Student: A glutamate sits beside a pair of phenylalanines at this site, a charge next to an oily patch. The target is the bacterial plasmid maintenance system killer protein, and the binder is a nanobody.

Target sequence: MIRTIKHTGLKRLFERDETKGLPADKIKRIKAILFALETATSPEQLNLFPGARVHPLKGDLKGYWSASVSGNWRIIFRYDEGDVYDVDLVDYH

Starting nanobody: EVQLVESGGGVVQPGGSLRLSCAASGFTSNNYFMYWYRQAAGIERELIASISYTGPTYYVDSVKGRFTISRDNSENTMYLQMNSLRAEDTGLYYCAARDLAHLSDNQRVYWGQGTLVTVSS

In silico complex, binder last:
Amino acid sequence: MIRTIKHTGLKRLFERDETKGLPADKIKRIKAILFALETATSPEQLNLFPGARVHPLKGDLKGYWSASVSGNWRIIFRYDEGDVYDVDLVDYH
Amino acid sequence: EVQLVESGGGVVQPGGSLRLSCAASGFTSNNYFMYWYRQAAGIERELIASISYTGPTYYVDSVKGRFTISRDNSENTMYLQMNSLRAEDTGLYYCAARDLAHLSDNQRVYWGQGTLVTVSS
């Protein structure tokens, strides 16, 4: 289950279905990733999405995972025994 | 107070079908996820399907193609249509829900009492 969300726009979308502050053309995929995270039993389950390239992060983000939204946009999150924490939306230009 | 009530469990032969219902009450909005879990004897409760308040669904591989989750927000009721039932589907089926409003303040998952499904010849 998703326990915490860092990104204000993602939090608004997940809790209330409000899309303000998010890229309109990415809403459908962002929703799909968030809903999969809510029910996923492992981060690798998100590899069912084409081009998601779900992988663990290293260094200062050890314990975090990354899933591609589109282009340079990523959803990153921390995973611990069925629970998801610190969900964030980042843009790596 | 939030309450979840399951119904529709019973005894059925292999290959048979059942439809489970979960009636929710006490939520102030539709902004809650709903889930079906099952528990076989001696095993931890496992998630089998979920449905968001906006319609997207999820299934574990063992039930995909056989089970269908649906939701009627006007009746605050979730359903699980179970087809092609197998002996391994025997267990106690739980409805669960999580209110997403104020996620940082509310970590509570609400549970029903469960409904028993027995698949045997």

How does the nanobody meet that glutamate?

Tutor: Every structure and outcome here is computed, not measured. With each chain numbered sequentially, not by an antibody scheme, the glutamate is target E38. It forms a salt bridge with binder R98 and a hydrogen bond with binder Y35, while binder F33 rests against target F14, F35 and E38.

Student: Is N31L, in CDR1, expected to raise or lower affinity?

Tutor: Neither, so the start remains the parent sequence, the best so far, on which the next mutant is built. Binder N31 only grazes target E15 and R16. Leucine settles against R16, but binder Y53 loses its hydrogen bond to the target D17 backbone, and binder T54 loses contact with D17. These effects may cancel.

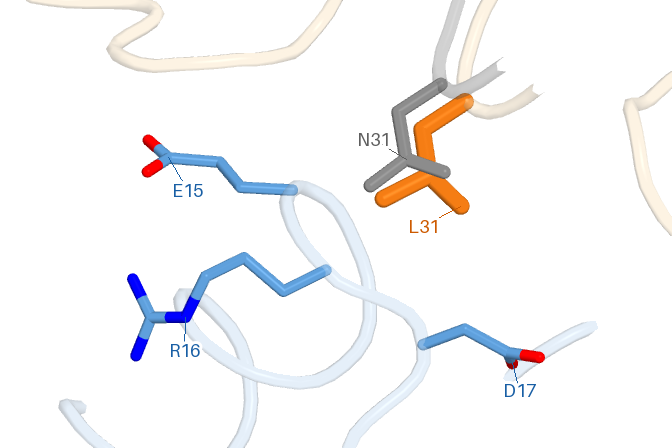
Close-up of N31L, with the old side chain gray, the new one orange and target E15, R16 and D17 blue. These views use one predicted model apiece and draw its polar contacts as dashes; a bond that most other predictions lack is treated as absent in the text.

Student: Does A101V, in CDR3, undermine what the parent sequence does well?

Tutor: No, predicted binding is far better, and the change is carried forward. Neither side chain makes lasting contact with the target, though binder Q107 now leans on target R3. Branched valine may steady the loop, but the contacts alone don't explain so large a gain.

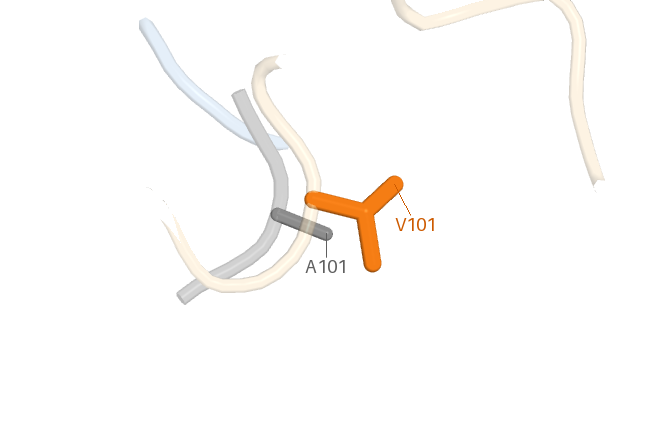
Close-up of A101V, with no target residue near enough to draw.

Student: Does the nanobody bind better with N31F?

Tutor: No, it is predicted to bind far worse. In the current parent sequence, N31 hydrogen-bonds to the backbone of target E15. Phenylalanine trades that for contact with target R16, and binder Y53 loses its bonds to the E15 and R16 backbone. A rigid ring with no hydrogen-bond donor probably disturbs this polar network.

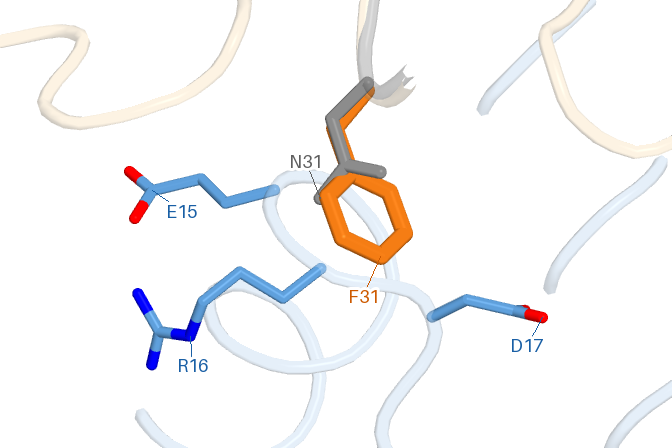
N31F beside target E15, R16 and D17.

Student: Is Y58E, in CDR2, expected to enhance or reduce affinity?

Tutor: It is expected to reduce it. Tyrosine lies against target T39, whereas glutamate reaches F35 and A36 as well. Touching more residues need not help, since pressing a charge onto a largely nonpolar surface probably costs it favorable interactions with water.

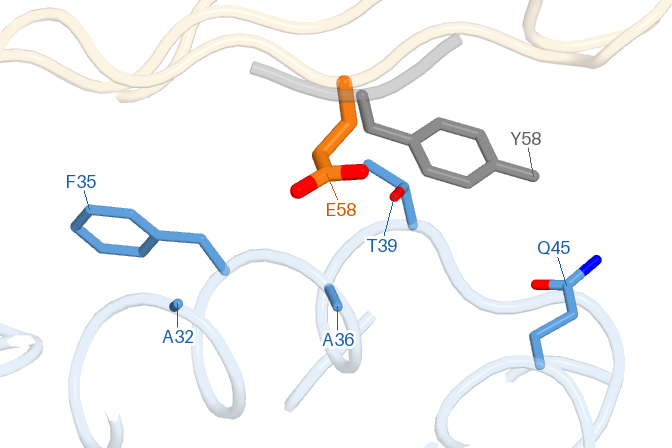
Y58E with target A32, F35, A36, T39 and Q45.

Student: Does N31S set the parent sequence back?

Tutor: No, it keeps pace in the predictions, and N31 stays. Serine's small hydroxyl preserves asparagine's hydrogen bond to the target E15 backbone, which may be why the two perform alike. Binder R98 also gains packing against target E38, with no evident benefit.

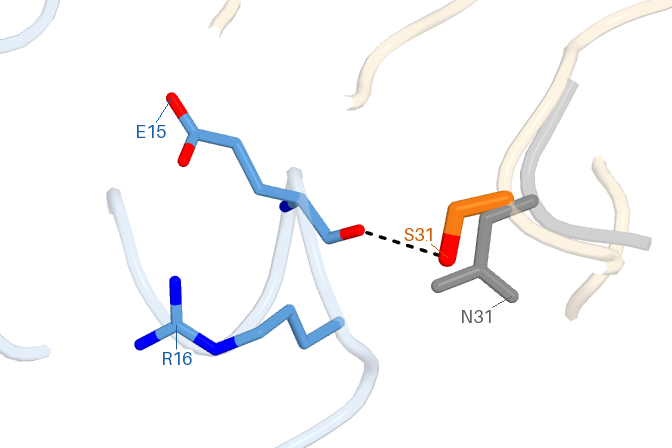
N31S near target E15 and R16.

Student: Is binding better with R98I, in CDR3?

Tutor: No, the prediction is far worse. Arginine lies against target M1, hydrogen-bonds to the I2 backbone and pairs with E38, apparently outweighing the like charge of target R3 nearby. Isoleucine can supply neither polar interaction. The mutant cannot be placed reliably on the target, so its contacts are unknown.

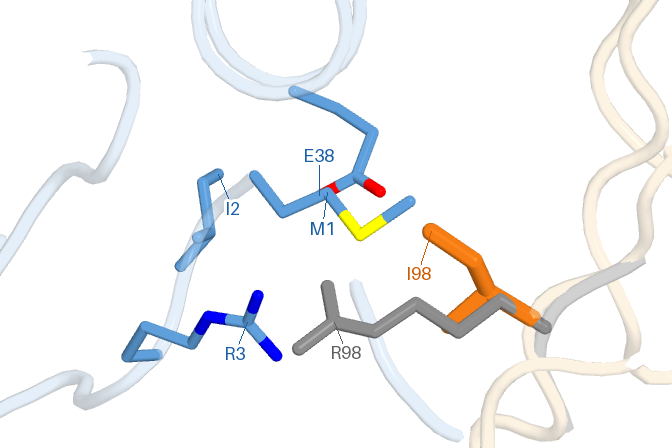
R98I laid onto the earlier design's pose, with target M1, I2, R3 and E38.

Student: Should L100I, also in CDR3, strengthen or weaken binding?

Tutor: Neither, by the computed result, so it is not adopted. Both isomers offer a hydrophobic surface to target F14. Binder L103 gains contact with target R3 and I5 while binder Q107 stops packing against R3, which looks like an even trade.

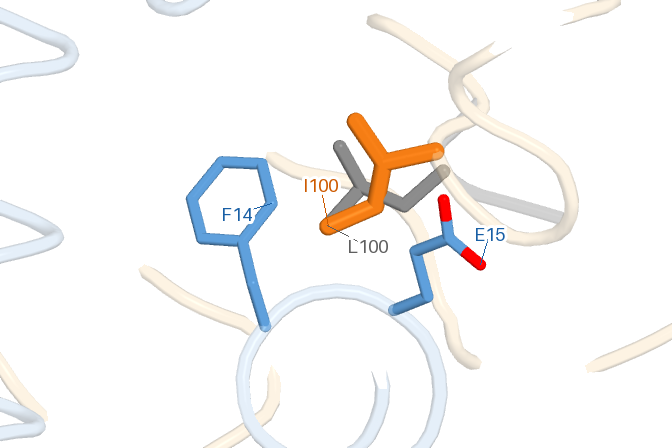
L100I beside target F14 and E15.

Student: Does L100V undermine the existing fit?

Tutor: No, it is predicted to improve binding, and it joins A101V in the parent sequence. Valine meets target F14 as leucine does. Elsewhere, binder T54 and P56 now reach target K31, and binder L103 reaches target I2. The shorter side chain may let the nanobody sit more snugly.

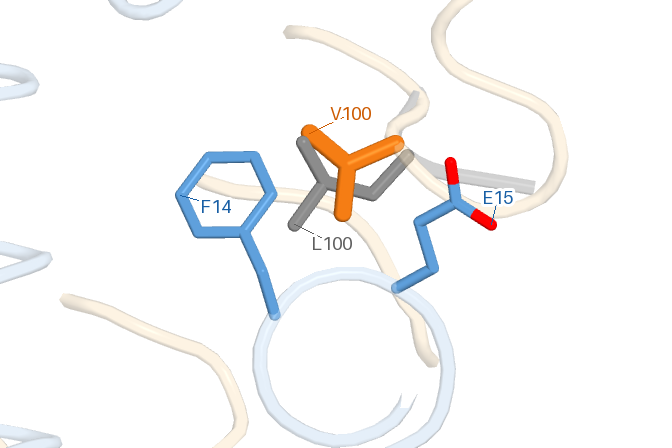
L100V beside target F14 and E15.

Student: Does the nanobody hold the target better with Y53E, in CDR2?

Tutor: No, modelled binding is far worse. Tyrosine at 53 hydrogen-bonds to the target backbone from F14 through D17 and rests against R16 and D17. Glutamate keeps no stable contact, binder T54 and P56 leave target K31, and T54 also leaves D17. A carboxylate cannot donate a hydrogen bond to backbone carbonyls, so the loop probably loses an anchor.

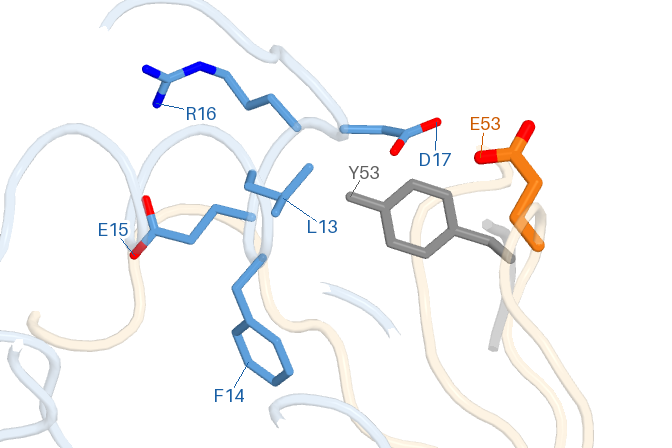
Y53E with target L13, F14, E15, R16 and D17.

Student: Which way is P56A, in the same loop, expected to move affinity?

Tutor: It is expected to stay about level, so proline remains. Proline touches target K31 and F35. Alanine keeps only F35, and binder T54 loses K31 too, suggesting that these lysine contacts matter little by themselves.

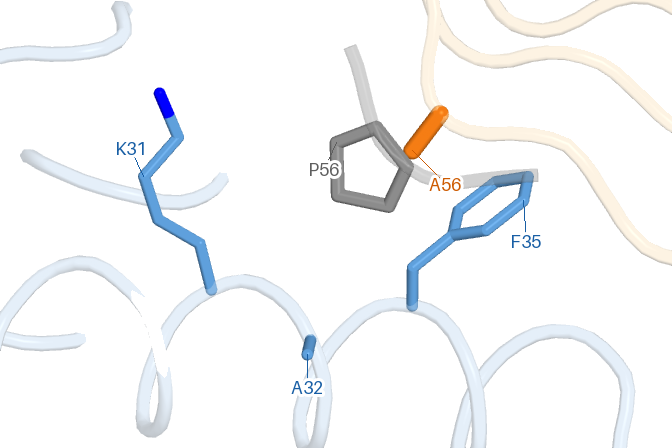
P56A near target K31, A32 and F35.

Student: Does Y58L cost the parent sequence anything?

Tutor: No, it is predicted to keep pace, and tyrosine stays. Where tyrosine meets target T39, leucine meets F35, A36 and T39, just as glutamate does. The same partners with a different outcome suggest that glutamate's trouble is its charge rather than the missing ring.

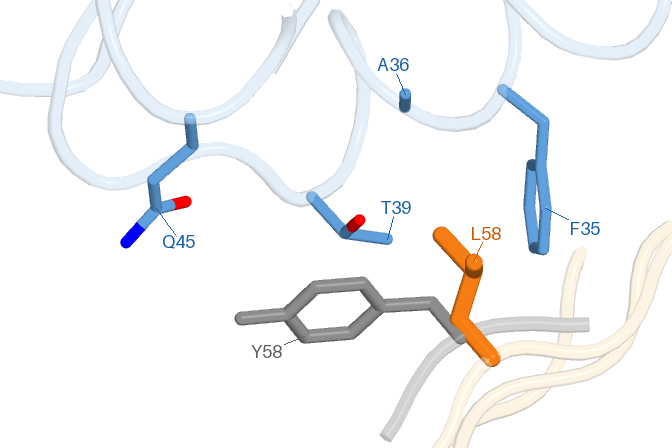
Y58L with target F35, A36, T39 and Q45.

Student: Does the nanobody bind better with T54W, in CDR2?

Tutor: Yes, it is predicted to, and the parent sequence becomes T54W/L100V/A101V. Threonine touches target D17 and K31. Tryptophan keeps both, spreads over L13, F14 and L34, and hydrogen-bonds to the L13 backbone, as binder Y53 now does too. Its broad ring and NH donor seem suited to a hydrophobic patch edged by exposed backbone.

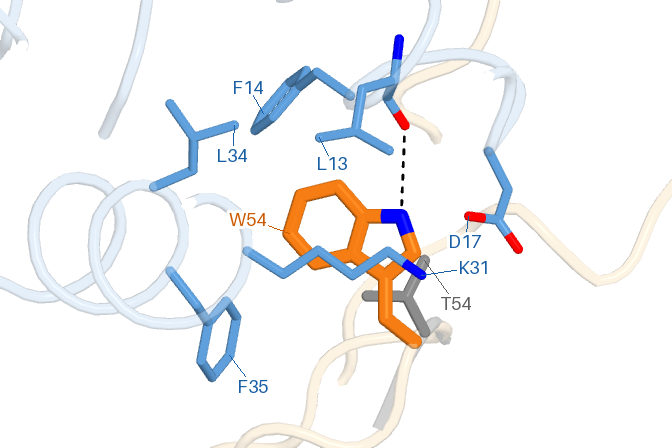
T54W among target L13, F14, D17, K31, L34 and F35.

Student: Is N31R likely to enhance or reduce affinity?

Tutor: Neither is expected, and N31 is retained. Arginine keeps the bond to the target E15 backbone and adds packing against R16, while binder Y53 loses its R16 backbone bond and binder P56 loses target K31. Size alone therefore seems not to explain the phenylalanine result, since arginine is also large, but flexible and able to donate hydrogen bonds.

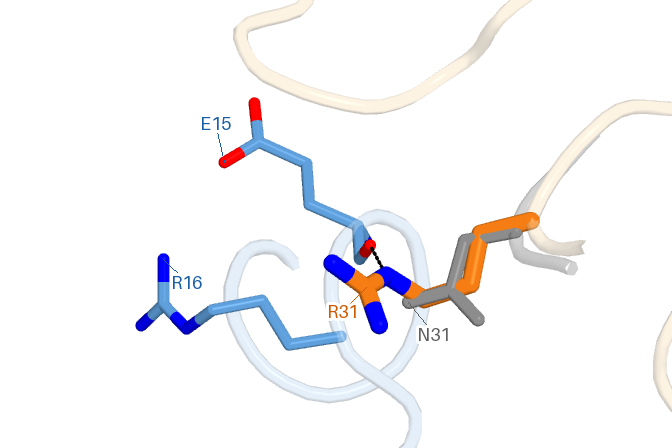
N31R beside target E15 and R16.

Student: Does S104V, in CDR3, undercut the interface?

Tutor: No, computed binding holds about steady, and the change is left out. Serine and valine both merely brush target K11 and E15, so the added hydrophobic surface probably has little to cover.

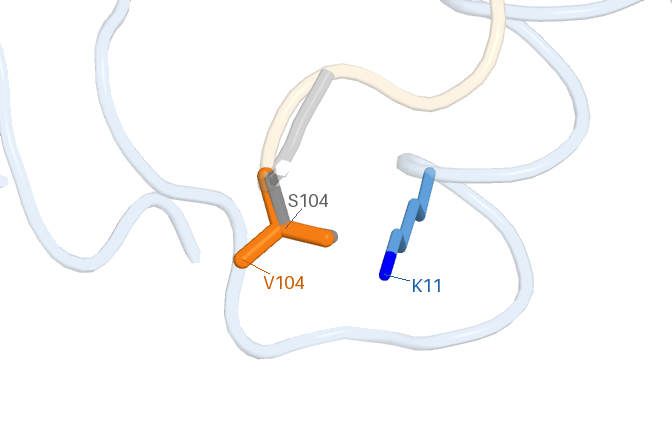
S104V near target K11.

Student: Does S50Q, in CDR2, improve binding?

Tutor: No, it is predicted to make it far worse. Serine fits against target F35. Glutamine keeps that contact and adds packing and a hydrogen bond with T39, while binder Y53 gains contact with target R16 and binder P56 loses target K31. These contacts don't explain the drop, though the longer side chain may crowd a tight space.

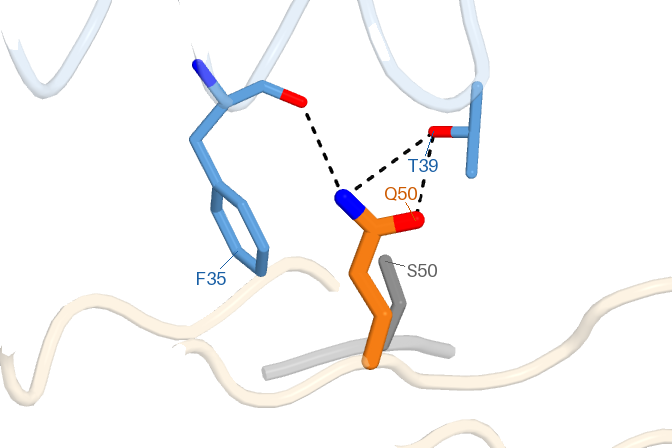
S50Q beside target F35 and T39.

Student: Is I51P, next along the chain, expected to help or hurt affinity?

Tutor: It is expected to hurt it greatly. Either residue only skims target F35, but with proline, binder S50 loses F35 and binder Y53 loses its bonds to the target L13 and F14 backbone. New packing of binder Y35 against target E38 does not compensate. Proline restricts the backbone and lacks an amide hydrogen, so it probably distorts CDR2.

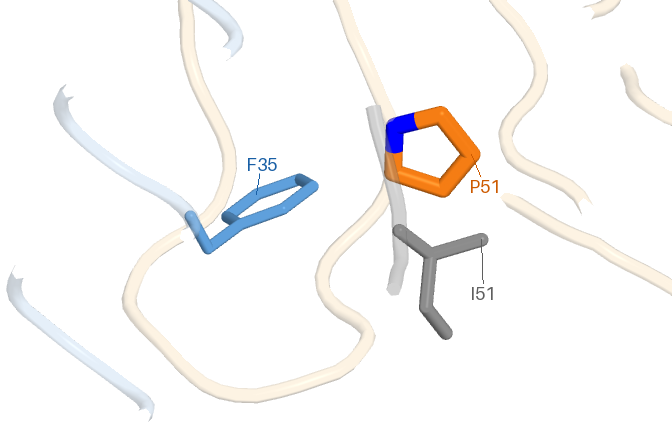
I51P near target F35.

Student: Does S104R undermine the parent sequence?

Tutor: No, it is modelled as roughly equal, and serine stays. Serine's glancing contact with target K11 and E15 gives way to an equally faint one with R3. Binder Q107 loses its hydrogen bonds to R3 while binder L103 gains contact with target T4, so this edge seems able to rearrange.

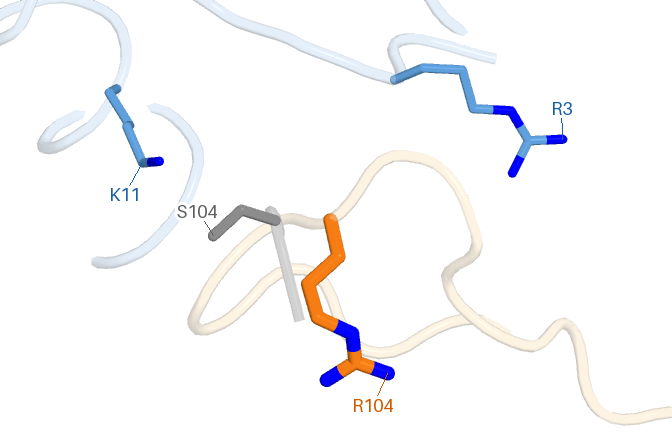
S104R with target R3 and K11.

Student: Is the target bound better with I51V?

Tutor: No, about the same is predicted, so isoleucine stays. Valine likewise hardly reaches target F35, and the only loss is binder P56's contact with target K31. A similar branched side chain probably preserves the loop's support.

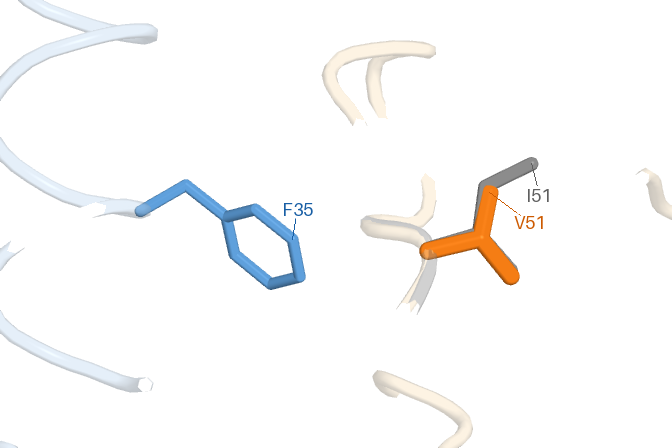
I51V near target F35.

Student: Which design comes out best overall?

Tutor: T54W/L100V/A101V, which is predicted to bind far better than the start, with a confidently modelled interface.

Its sequence: EVQLVESGGGVVQPGGSLRLSCAASGFTSNNYFMYWYRQAAGIERELIASISYWGPTYYVDSVKGRFTISRDNSENTMYLQMNSLRAEDTGLYYCAARDVVHLSDNQRVYWGQGTLVTVSS

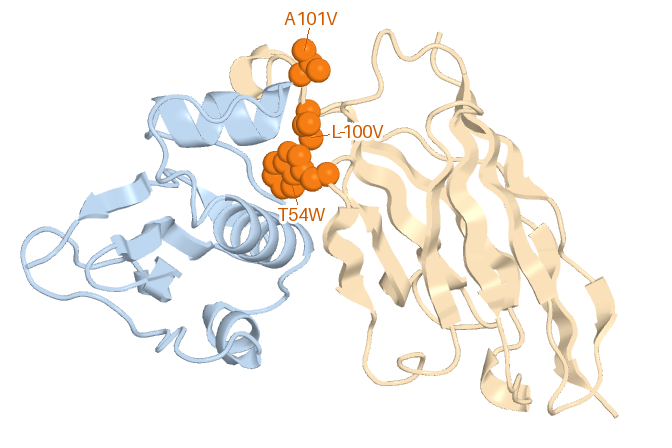
The whole final complex, with the target pale blue, the binder pale orange and the side chains of T54W/L100V/A101V as orange spheres.

Student: What does this target want from a binder?

Tutor: The predictions favor polar anchors around a hydrophobic center. One is arginine at binder 98, pairing with target E38 alongside binder Y35. Another is tyrosine at 53, bonding to the target backbone between L13 and D17. Binder F33 covers target F14 and F35, and tryptophan at 54 extends that cover to target L13 and L34. In CDR3, valine is favored at 100, against target F14, and at 101, where its effect seems indirect. Binder L103, Q107 and V109 line the target's N-terminal stretch, though no mutant tests them.

The predictions also favor a small residue at binder 50, a branched hydrophobic one at 51 and a hydrogen-bond donor at 31, while 56 and 104 tolerate the changes tried. They argue against isoleucine at 98, glutamate at 53 or 58, phenylalanine at 31, glutamine at 50 and proline at 51.